Substitutions in a nanobody against a bacterial response regulatory protein

The target was a bacterial response regulatory domain-containing protein: MLVEDDRSIRRYLEVILQRAGYSVITAADGLEAMKAALASRIDAVVTDAIMPHLNGYELCRFLRHHPKFASLPVVLLSGLEHAQAASATDRADIYLSKPVRPDELTNCLARLLLKAA

The starting nanobody, numbered sequentially along its chain, was: EVQLQASGGGLVQAGGSLRLSCAASGRISSDSITAWFRQAPGKEREFVTAILLINGVTSYTDSVKGRFTISRDNAKNTVYLEMNSLKPEDTAVYYCATIALIPNDGDRPYTAEDYWGQGTQVTVSS

A model of the two together, with the target as the first chain:
């Protein structure tokens, strides 16, 4: 699942993931993302840190505390200056700096999905 | 079908307190998220707080942290918003919403639906 509020960035990242062979579900904010995760089978989440409603940090916290999603692979796309220290249980698996490189994103997802398999 | 009823709004002086309730009728899965939003006149609706019903994990927008507390009573299907140290900037219509899982027939996964309550007016005078 790809969570990004900017339509142009969302389409760019969606194309990258589709070219890498992933089936992509998109959401524009953290509440839409939780709705999609509850209604669909999700193998990993790529989320922007800054977005309306539930932001990416809060989305990750909710996923980690949800019994169904506690071990769901999460990649958070952030500026290093905006990274917040959270409790160890609230952390994403990987934090990537913006702008996101295609190979960086697909390589980290491949590693996380092999580890979760 | 789920219906939400928000209540408890009113007029208070700055520094005062109010407690809002969001009562649900019908089945709400414990996997559901209930959130409060507010809309001031001439502004867009903004997120205030949310709670994950299964374990009570909460999130708050920065402007209300330390002043507002969201809680739930799953036995009563009710979510509460306790608002303390109210400011004139908190004046808005407050809405509750729930993202609920609805069981599908057969082997299908759950369906997720958005349910919104009617707003309740909160007015904070200086």
């Amino acid at each position: 699942m790809l969570v990004e509020d900017d339509r142009s960035i969302r389409r760019y990242l969606e194309v990258i993931l589709q070219r890498a062979g992933y089936s992509v579900i998109t959401a524009a904010d953290g509440l839409e993302a939780m709705k999609a995760a509850l209604a669909s089978r999700i193998d990993a989440v790529v989320t922007d840190a800054i977005m309306p409603h539930l932001n990416g940090y809060e989305l990750c916290r909710f996923l980690r505390h949800h019994p169904k999603f506690a071990s769901l692979p999460v990649v958070l796309l952030s500026g290093l200056e905006h990274a917040q220290a959270a409790s160890a249980t609230d952390r994403a698996d990987i934090y990537l700096s913006k702008p996101v490189r295609p190979d960086e994103l697909t390589n980290c997802l491949a590693r996380l999905l092999l580890k979760a398999a | 079908e789920v219906q939400l009823q928000a209540s408890g709004g009113g007029l208070v002086q700055a520094g005062g307190s109010l407690r809002l309730s969001c009562a649900a009728s019908g089945r709400i899965s414990s996997d559901s998220i209930t959130a409060w939003f507010r809309q001031a006149p001439g502004k867009e609706r903004e997120f205030v707080t949310a709670i994950l019903l299964i374990n009570g994990v909460t999130s708050y927008t920065d402007s209300v942290k330390g002043r507002f507390t969201i809680s739930r009573d799953n036995a009563k299907n009710t979510v509460y918003l306790e608002m303390n140290s109210l400011k004139p900037e908190d004046t808005a219509v407050y809405y509750c919403a729930t993202i609920a899982l609805i069981p599908n027939d057969g082997d299908r996964p759950y369906t997720a639906e958005d349910y919104w309550g009617q707003g309740t007016q909160v007015t904070v005078s200086s």

All structures and outcomes described here were computed, and remain plausible predictions that no measurement has checked.

The first mutant carried L52Y in CDR2, where the binder's leucine lay against target F62 and H66. Carrying L52Y, the binder was predicted to attach less firmly than the starting design, which remained the incumbent, the best design so far and the parent of the next mutant. The variant could not be placed reliably on the target, so its contacts offered no explanation.

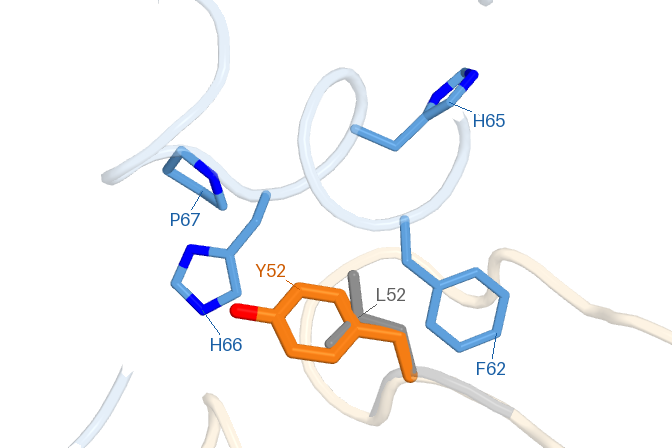
L52Y is laid onto the earlier design's pose near target F62, H65, H66 and P67, with the old side chain gray, the new one orange and target residues blue. In every panel, a dashed line is a polar contact in that particular model; some don't hold up in repeat predictions, and the text doesn't count them.

S59N changed a CDR2 serine that hydrogen-bonded to target E58 and rested against both E58 and F62. With this substitution, the binder was expected to bind better, and the mutant became the incumbent. The asparagine kept both neighbors but bonded to the backbone of E58, while binder L52 gained contact with target H65. The longer reach of the amide may have helped in this setting.

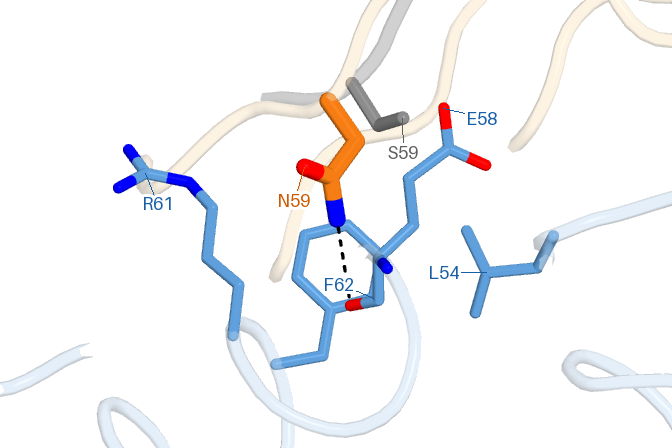
S59N is shown with target L54, E58, R61 and F62.

A112W put tryptophan in place of a CDR3 alanine that touched target K35. The predicted binding call was a large loss. The tryptophan found no lasting contact with the target, which suggested that an indole could not fit where a methyl group had sat.

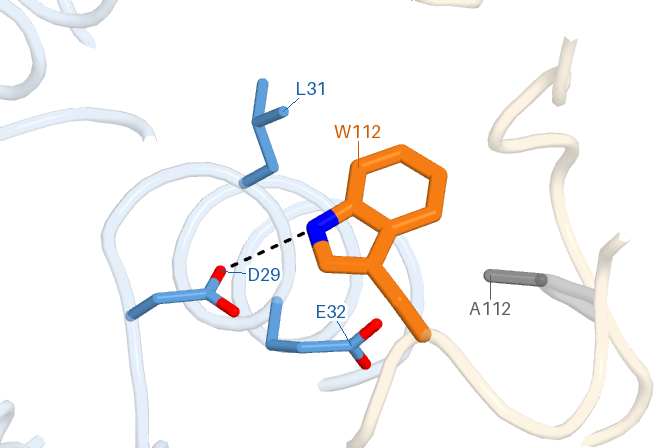
A112W is shown near target D29, L31 and E32, with the old binder laid onto the new pose.

Consider N59W, which replaced the CDR2 asparagine lying against target E58 and F62 and bonded to the E58 backbone. It worsened predicted binding. The tryptophan kept those contacts and also reached target M34 and L54, and binder D31 gained a salt bridge to target K68. However, binder A50 and L52 both lost target F62, and L52 also lost H65. The large ring probably made its contacts at its neighbors' expense.

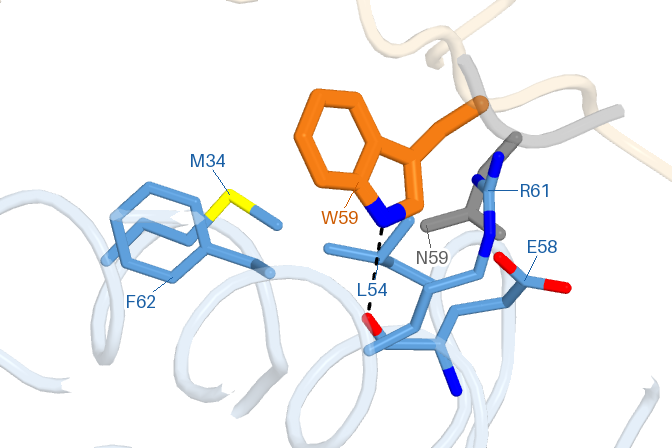
N59W is shown with target M34, L54, E58, R61 and F62.

I33F exchanged a CDR1 isoleucine, then in contact with target M34, for phenylalanine. In the modelled complex, this variant bound more favorably than the incumbent and replaced it, carrying I33F forward alongside S59N. The ring touched target L31, M34 and L38, and binder D31 formed a salt bridge with target K68. A broad aromatic side chain seemed to cover this nonpolar helical surface better than isoleucine had.

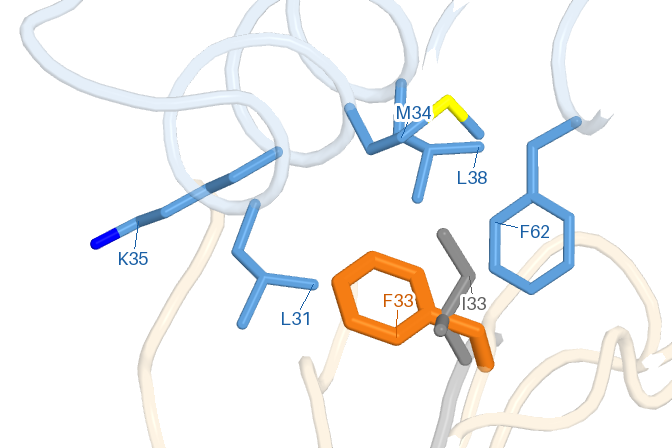
I33F is shown with target L31, M34, K35, L38 and F62.

The next mutant combined L52E, T58A and N59S in CDR2. Binder L52 had touched target F62, H65 and H66, the backbone of T58 had bonded to target R61, and N59 had met target L54, E58 and F62. This variant was predicted to be a far weaker binder than the incumbent. A58 kept the backbone bond and S59 bonded to target E58, but E52 did not reach H65, and binder F37 lost target H53. Placing a carboxylate against the nonpolar F62 ring was a plausible cost, although this mutant could not separate the substitutions.

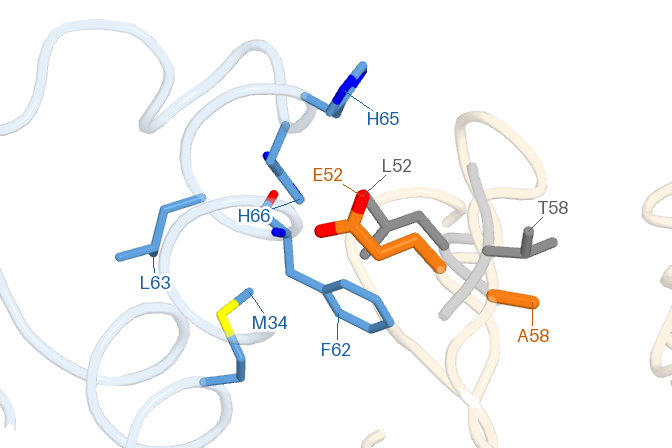
L52E and T58A are shown with target M34, F62, L63, H65 and H66.

A112Q altered the CDR3 alanine, which in this incumbent sat against target K35 and A39. Carrying glutamine there, the binder was expected to attach far less firmly. Q112 kept contact with K35 but not with A39. Together with the tryptophan result, this suggested that the position lay too close to the target helix for a long side chain, polar or aromatic.

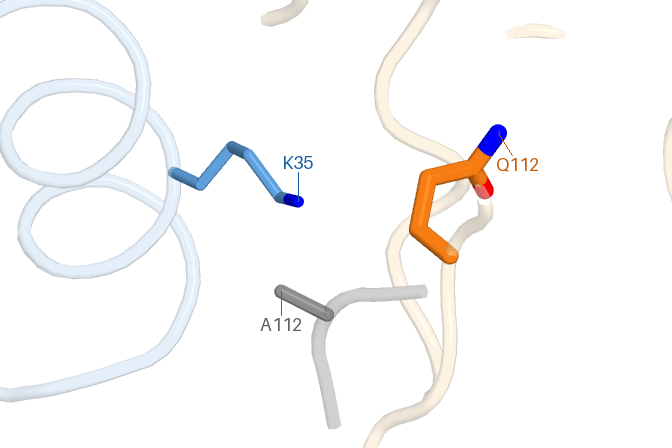
A112Q is shown beside target K35, with the old binder laid onto the new pose.

R108N replaced a CDR3 arginine that only grazed target A39 and S40. With this substitution, the binder was predicted to bind about equally well, and the incumbent stayed. The asparagine made no persistent contact with the target. Apparently neither the charge nor the length of the arginine had been contributing much.

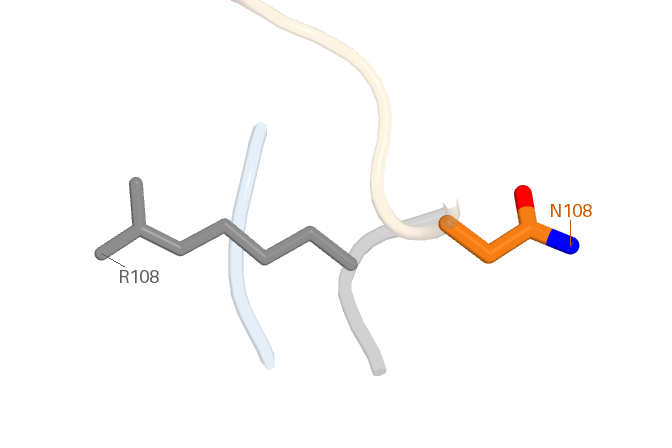
R108N is shown with the old binder laid onto the new pose and no target residue close enough to draw.

N55D changed the CDR2 asparagine that hydrogen-bonded to the backbone of target H65. The computed binding call was a large loss. No trustworthy arrangement of the complex emerged, so any explanation had to rest on chemistry. Aspartate has nearly the shape of asparagine, but its charged side chain cannot donate a hydrogen bond, which may have been what the target backbone required.

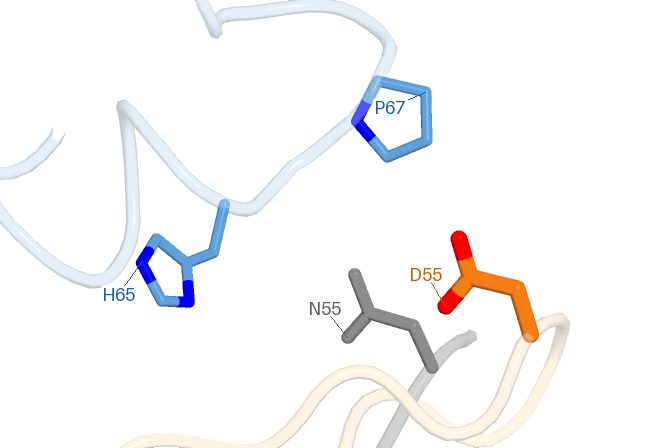
N55D is shown with target H65 and P67.

Consider T111V, at a CDR3 threonine that had no regular contact with the target. It left predicted binding about where it was and was not kept. Valine likewise stayed clear of the target, so exchanging a hydroxyl for a methyl group probably changed little at the interface.

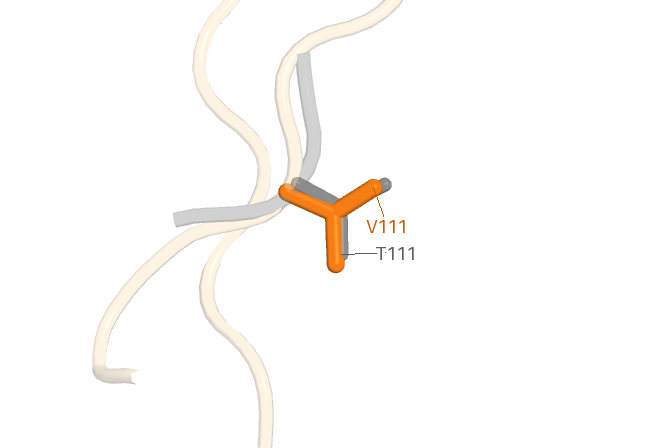
T111V is shown with no target residue close enough to draw.

N55L put leucine in place of the CDR2 asparagine bonded to the backbone of target H65. In the modelled complex, this variant bound far less favorably than the incumbent. Its placement was too uncertain for contacts to be read. Because uncharged leucine fared poorly just as aspartate had, loss of the amide was a likelier common cause than charge alone.

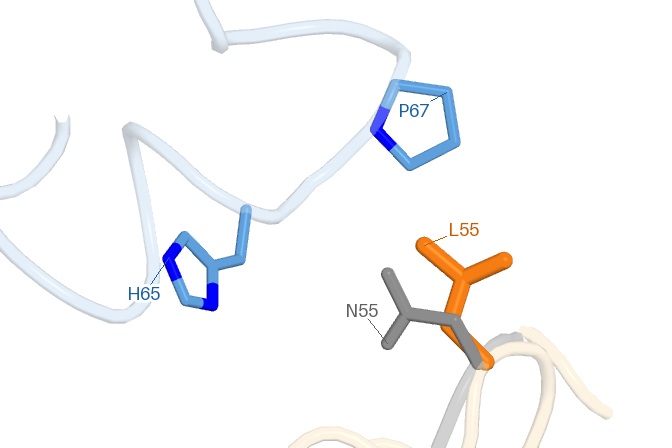
N55L is shown with target H65 and P67.

R108G removed the CDR3 side chain that brushed target A39 and S40. The variant was predicted to differ little from the incumbent in binding and was not adopted. Glycine held no stable contact, and binder F37 in the framework lost target H53 at no evident cost. Again the arginine appeared dispensable.

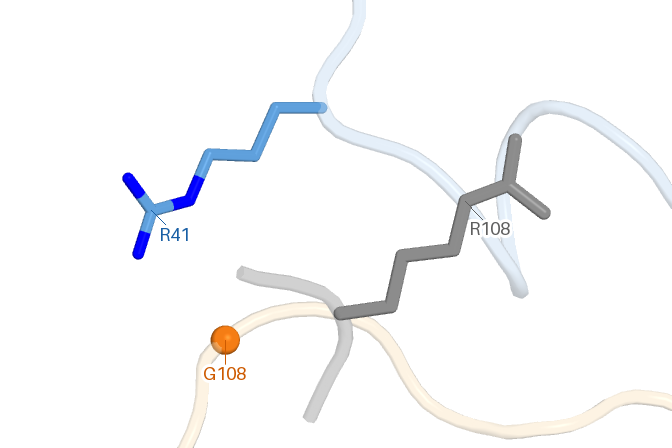
R108G is shown near target R41, with the old binder laid onto the new pose.

T58A, N59S and R108G were then made together. In CDR2, T58 had bonded through its backbone to target R61, and N59 had touched target L54, E58 and F62, while R108 in CDR3 had skimmed target A39 and S40. Carrying all three, the binder was predicted to attach more firmly, and this mutant became the incumbent. A58 preserved the backbone bond, and the restored S59 bonded to target E58. Binder P109 now lay against target A39 and S40, and binder Y110 formed a backbone-to-backbone hydrogen bond with target L38, although binder F47 lost target L54.

Glycine's flexibility may have let CDR3 settle closer, but R108G alone had changed little, so the gain could be assigned only to the combination. The result also pointed to L52E as the likely liability in the earlier mutant that shared T58A and N59S.

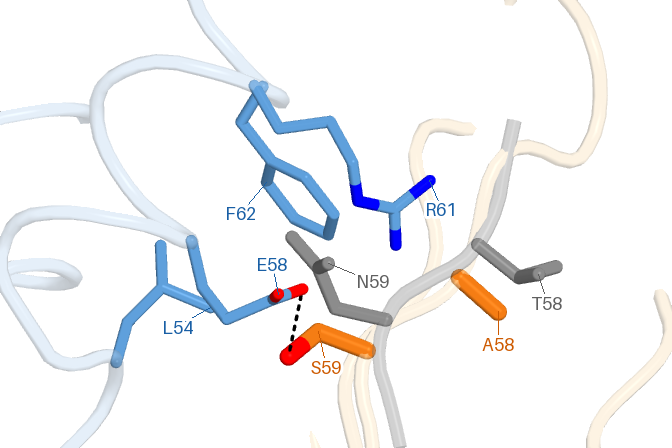
N59S and T58A are shown with target L54, E58, R61 and F62.

Another mutant joined D31T in CDR1 with A50M and N55Q in CDR2. D31 had touched target H66, bonded to it through the binder backbone and formed a salt bridge with target K68. A50 had met target F62, and N55 had bonded to the backbone of target H65. With these substitutions, the binder was expected to bind far worse. T31 kept H66 but lost K68, and Q55 touched H65 without the hydrogen bond. M50 additionally reached target L31 and L54, while binder F33 and F47 lost L31 amid other shifts. The new nonpolar contacts may not have repaid the missing polar bonds, but no single substitution could be blamed.

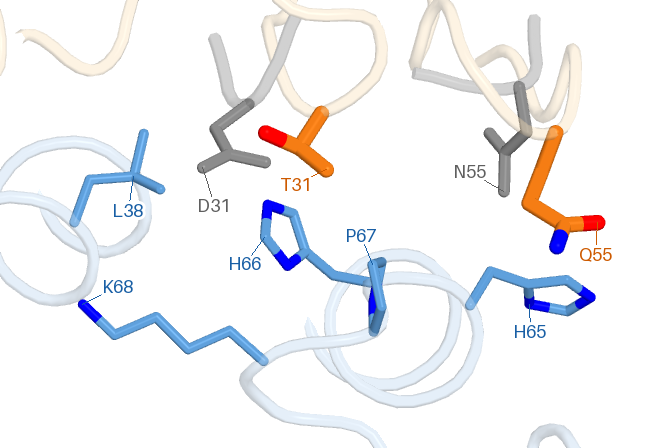
D31T and N55Q are shown with target L38, H65, H66, P67 and K68.

L52G removed the CDR2 side chain lying against target F62, H65 and H66. The predicted binding call was a large loss. Glycine made only glancing contact with F62, and binder V57 lost that ring as well. Binder F37 and F47 left target L31, with F47 gaining target L54 and E58. The leucine had probably filled a space that helped seat the surrounding interface.

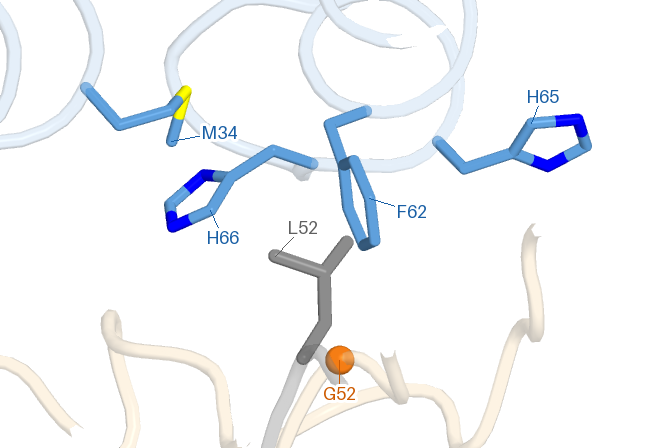
L52G is shown with target M34, F62, H65 and H66.

Consider F33M, which replaced the CDR1 ring then resting on target L31 and M34. It greatly worsened predicted binding. Methionine touched target M34 and F62 but not L31. In CDR3, P109 lost target A39 and S40, and Y110 lost its backbone bond to target L38. As with isoleucine, nonpolar character alone seemed insufficient, and the rigid ring may also have supported the neighboring loop.

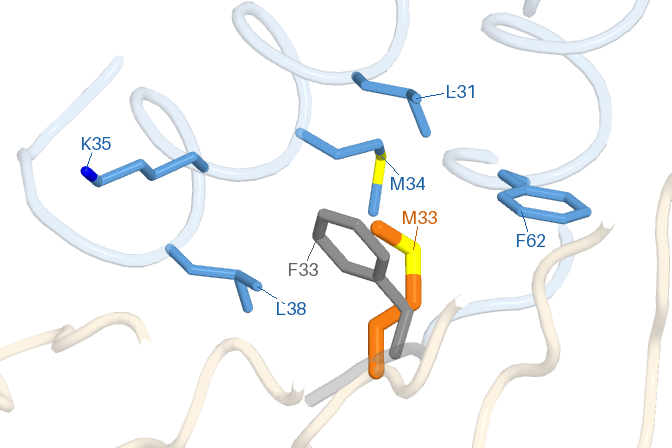
F33M is shown with target L31, M34, K35, L38 and F62.

Y110W changed a CDR3 tyrosine that leaned on target L38, shared a backbone hydrogen bond with it and also bonded to target K68. In the modelled complex, this variant bound far less favorably than the incumbent. Tryptophan made neither bond and only brushed target L38 and A39. Binder P109 lost its contacts, and A112 shifted from target K35 to A39. The larger ring, lacking tyrosine's hydroxyl, likely unsettled this stretch of the loop.

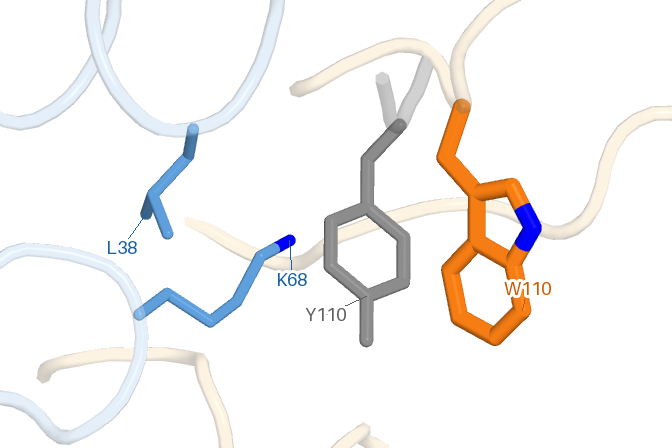
Y110W is shown with target L38 and K68.

L52F put phenylalanine where the CDR2 leucine met target F62, H65 and H66. This variant was predicted to be a far weaker binder than the incumbent. The ring gained target M34 but gave up H65, binder D31 lost its salt bridge to target K68, and binder Y110 lost its backbone bond to target L38. Taken with tyrosine, glutamate and glycine, the result suggested that this site favored the size and shape of leucine as well as its nonpolar character.

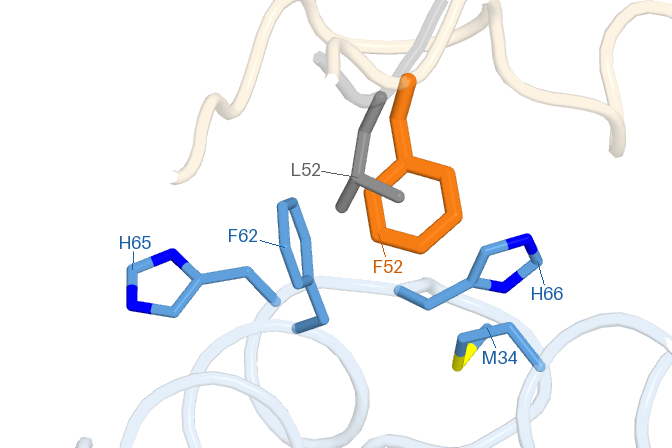
L52F is shown with target M34, F62, H65 and H66.

The best design overall carried I33F, T58A and R108G, with position 59 back at its original serine, and was predicted to bind far better than the start. Its sequence was: EVQLQASGGGLVQAGGSLRLSCAASGRISSDSFTAWFRQAPGKEREFVTAILLINGVASYTDSVKGRFTISRDNAKNTVYLEMNSLKPEDTAVYYCATIALIPNDGDGPYTAEDYWGQGTQVTVSS

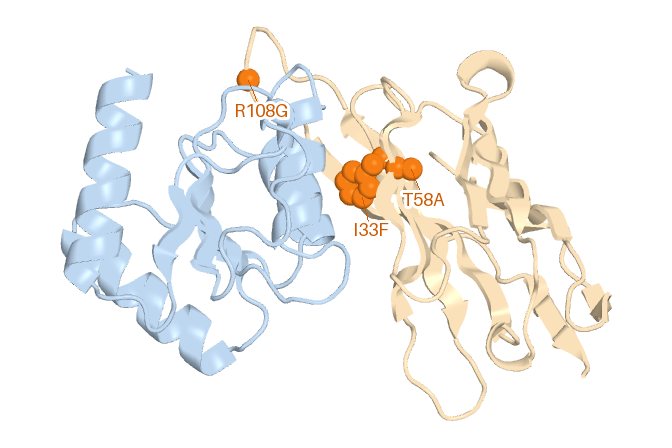
The whole final complex is shown with the target pale blue, the binder pale orange and the side chains that differ from the start as orange spheres.

In this confidently modelled interface, the predictions favored closely fitted nonpolar side chains on the target's helices: phenylalanine at binder position 33 against target L31 and M34, leucine at 52 against target F62, H65 and H66, and a small alanine at 112 beside target K35. Around these they favored specific polar partners, namely asparagine at 55 for the backbone of target H65, tyrosine at 110 for target L38 and K68, and a small polar residue at 59 for target E58, either serine or asparagine depending on the other substitutions.

Binder D31 and D114 formed salt bridges with target K68 and K35, and framework F37 and F47 covered target L31, though none was tested alone. Position 58 bonded through its backbone and accepted alanine, while 108 and 111 tolerated the changes tried. The predictions argued against bulk at 59 or 112, against aromatic rings, glycine and probably negative charge at 52, and against replacing F33, N55 or Y110 even with a similar residue.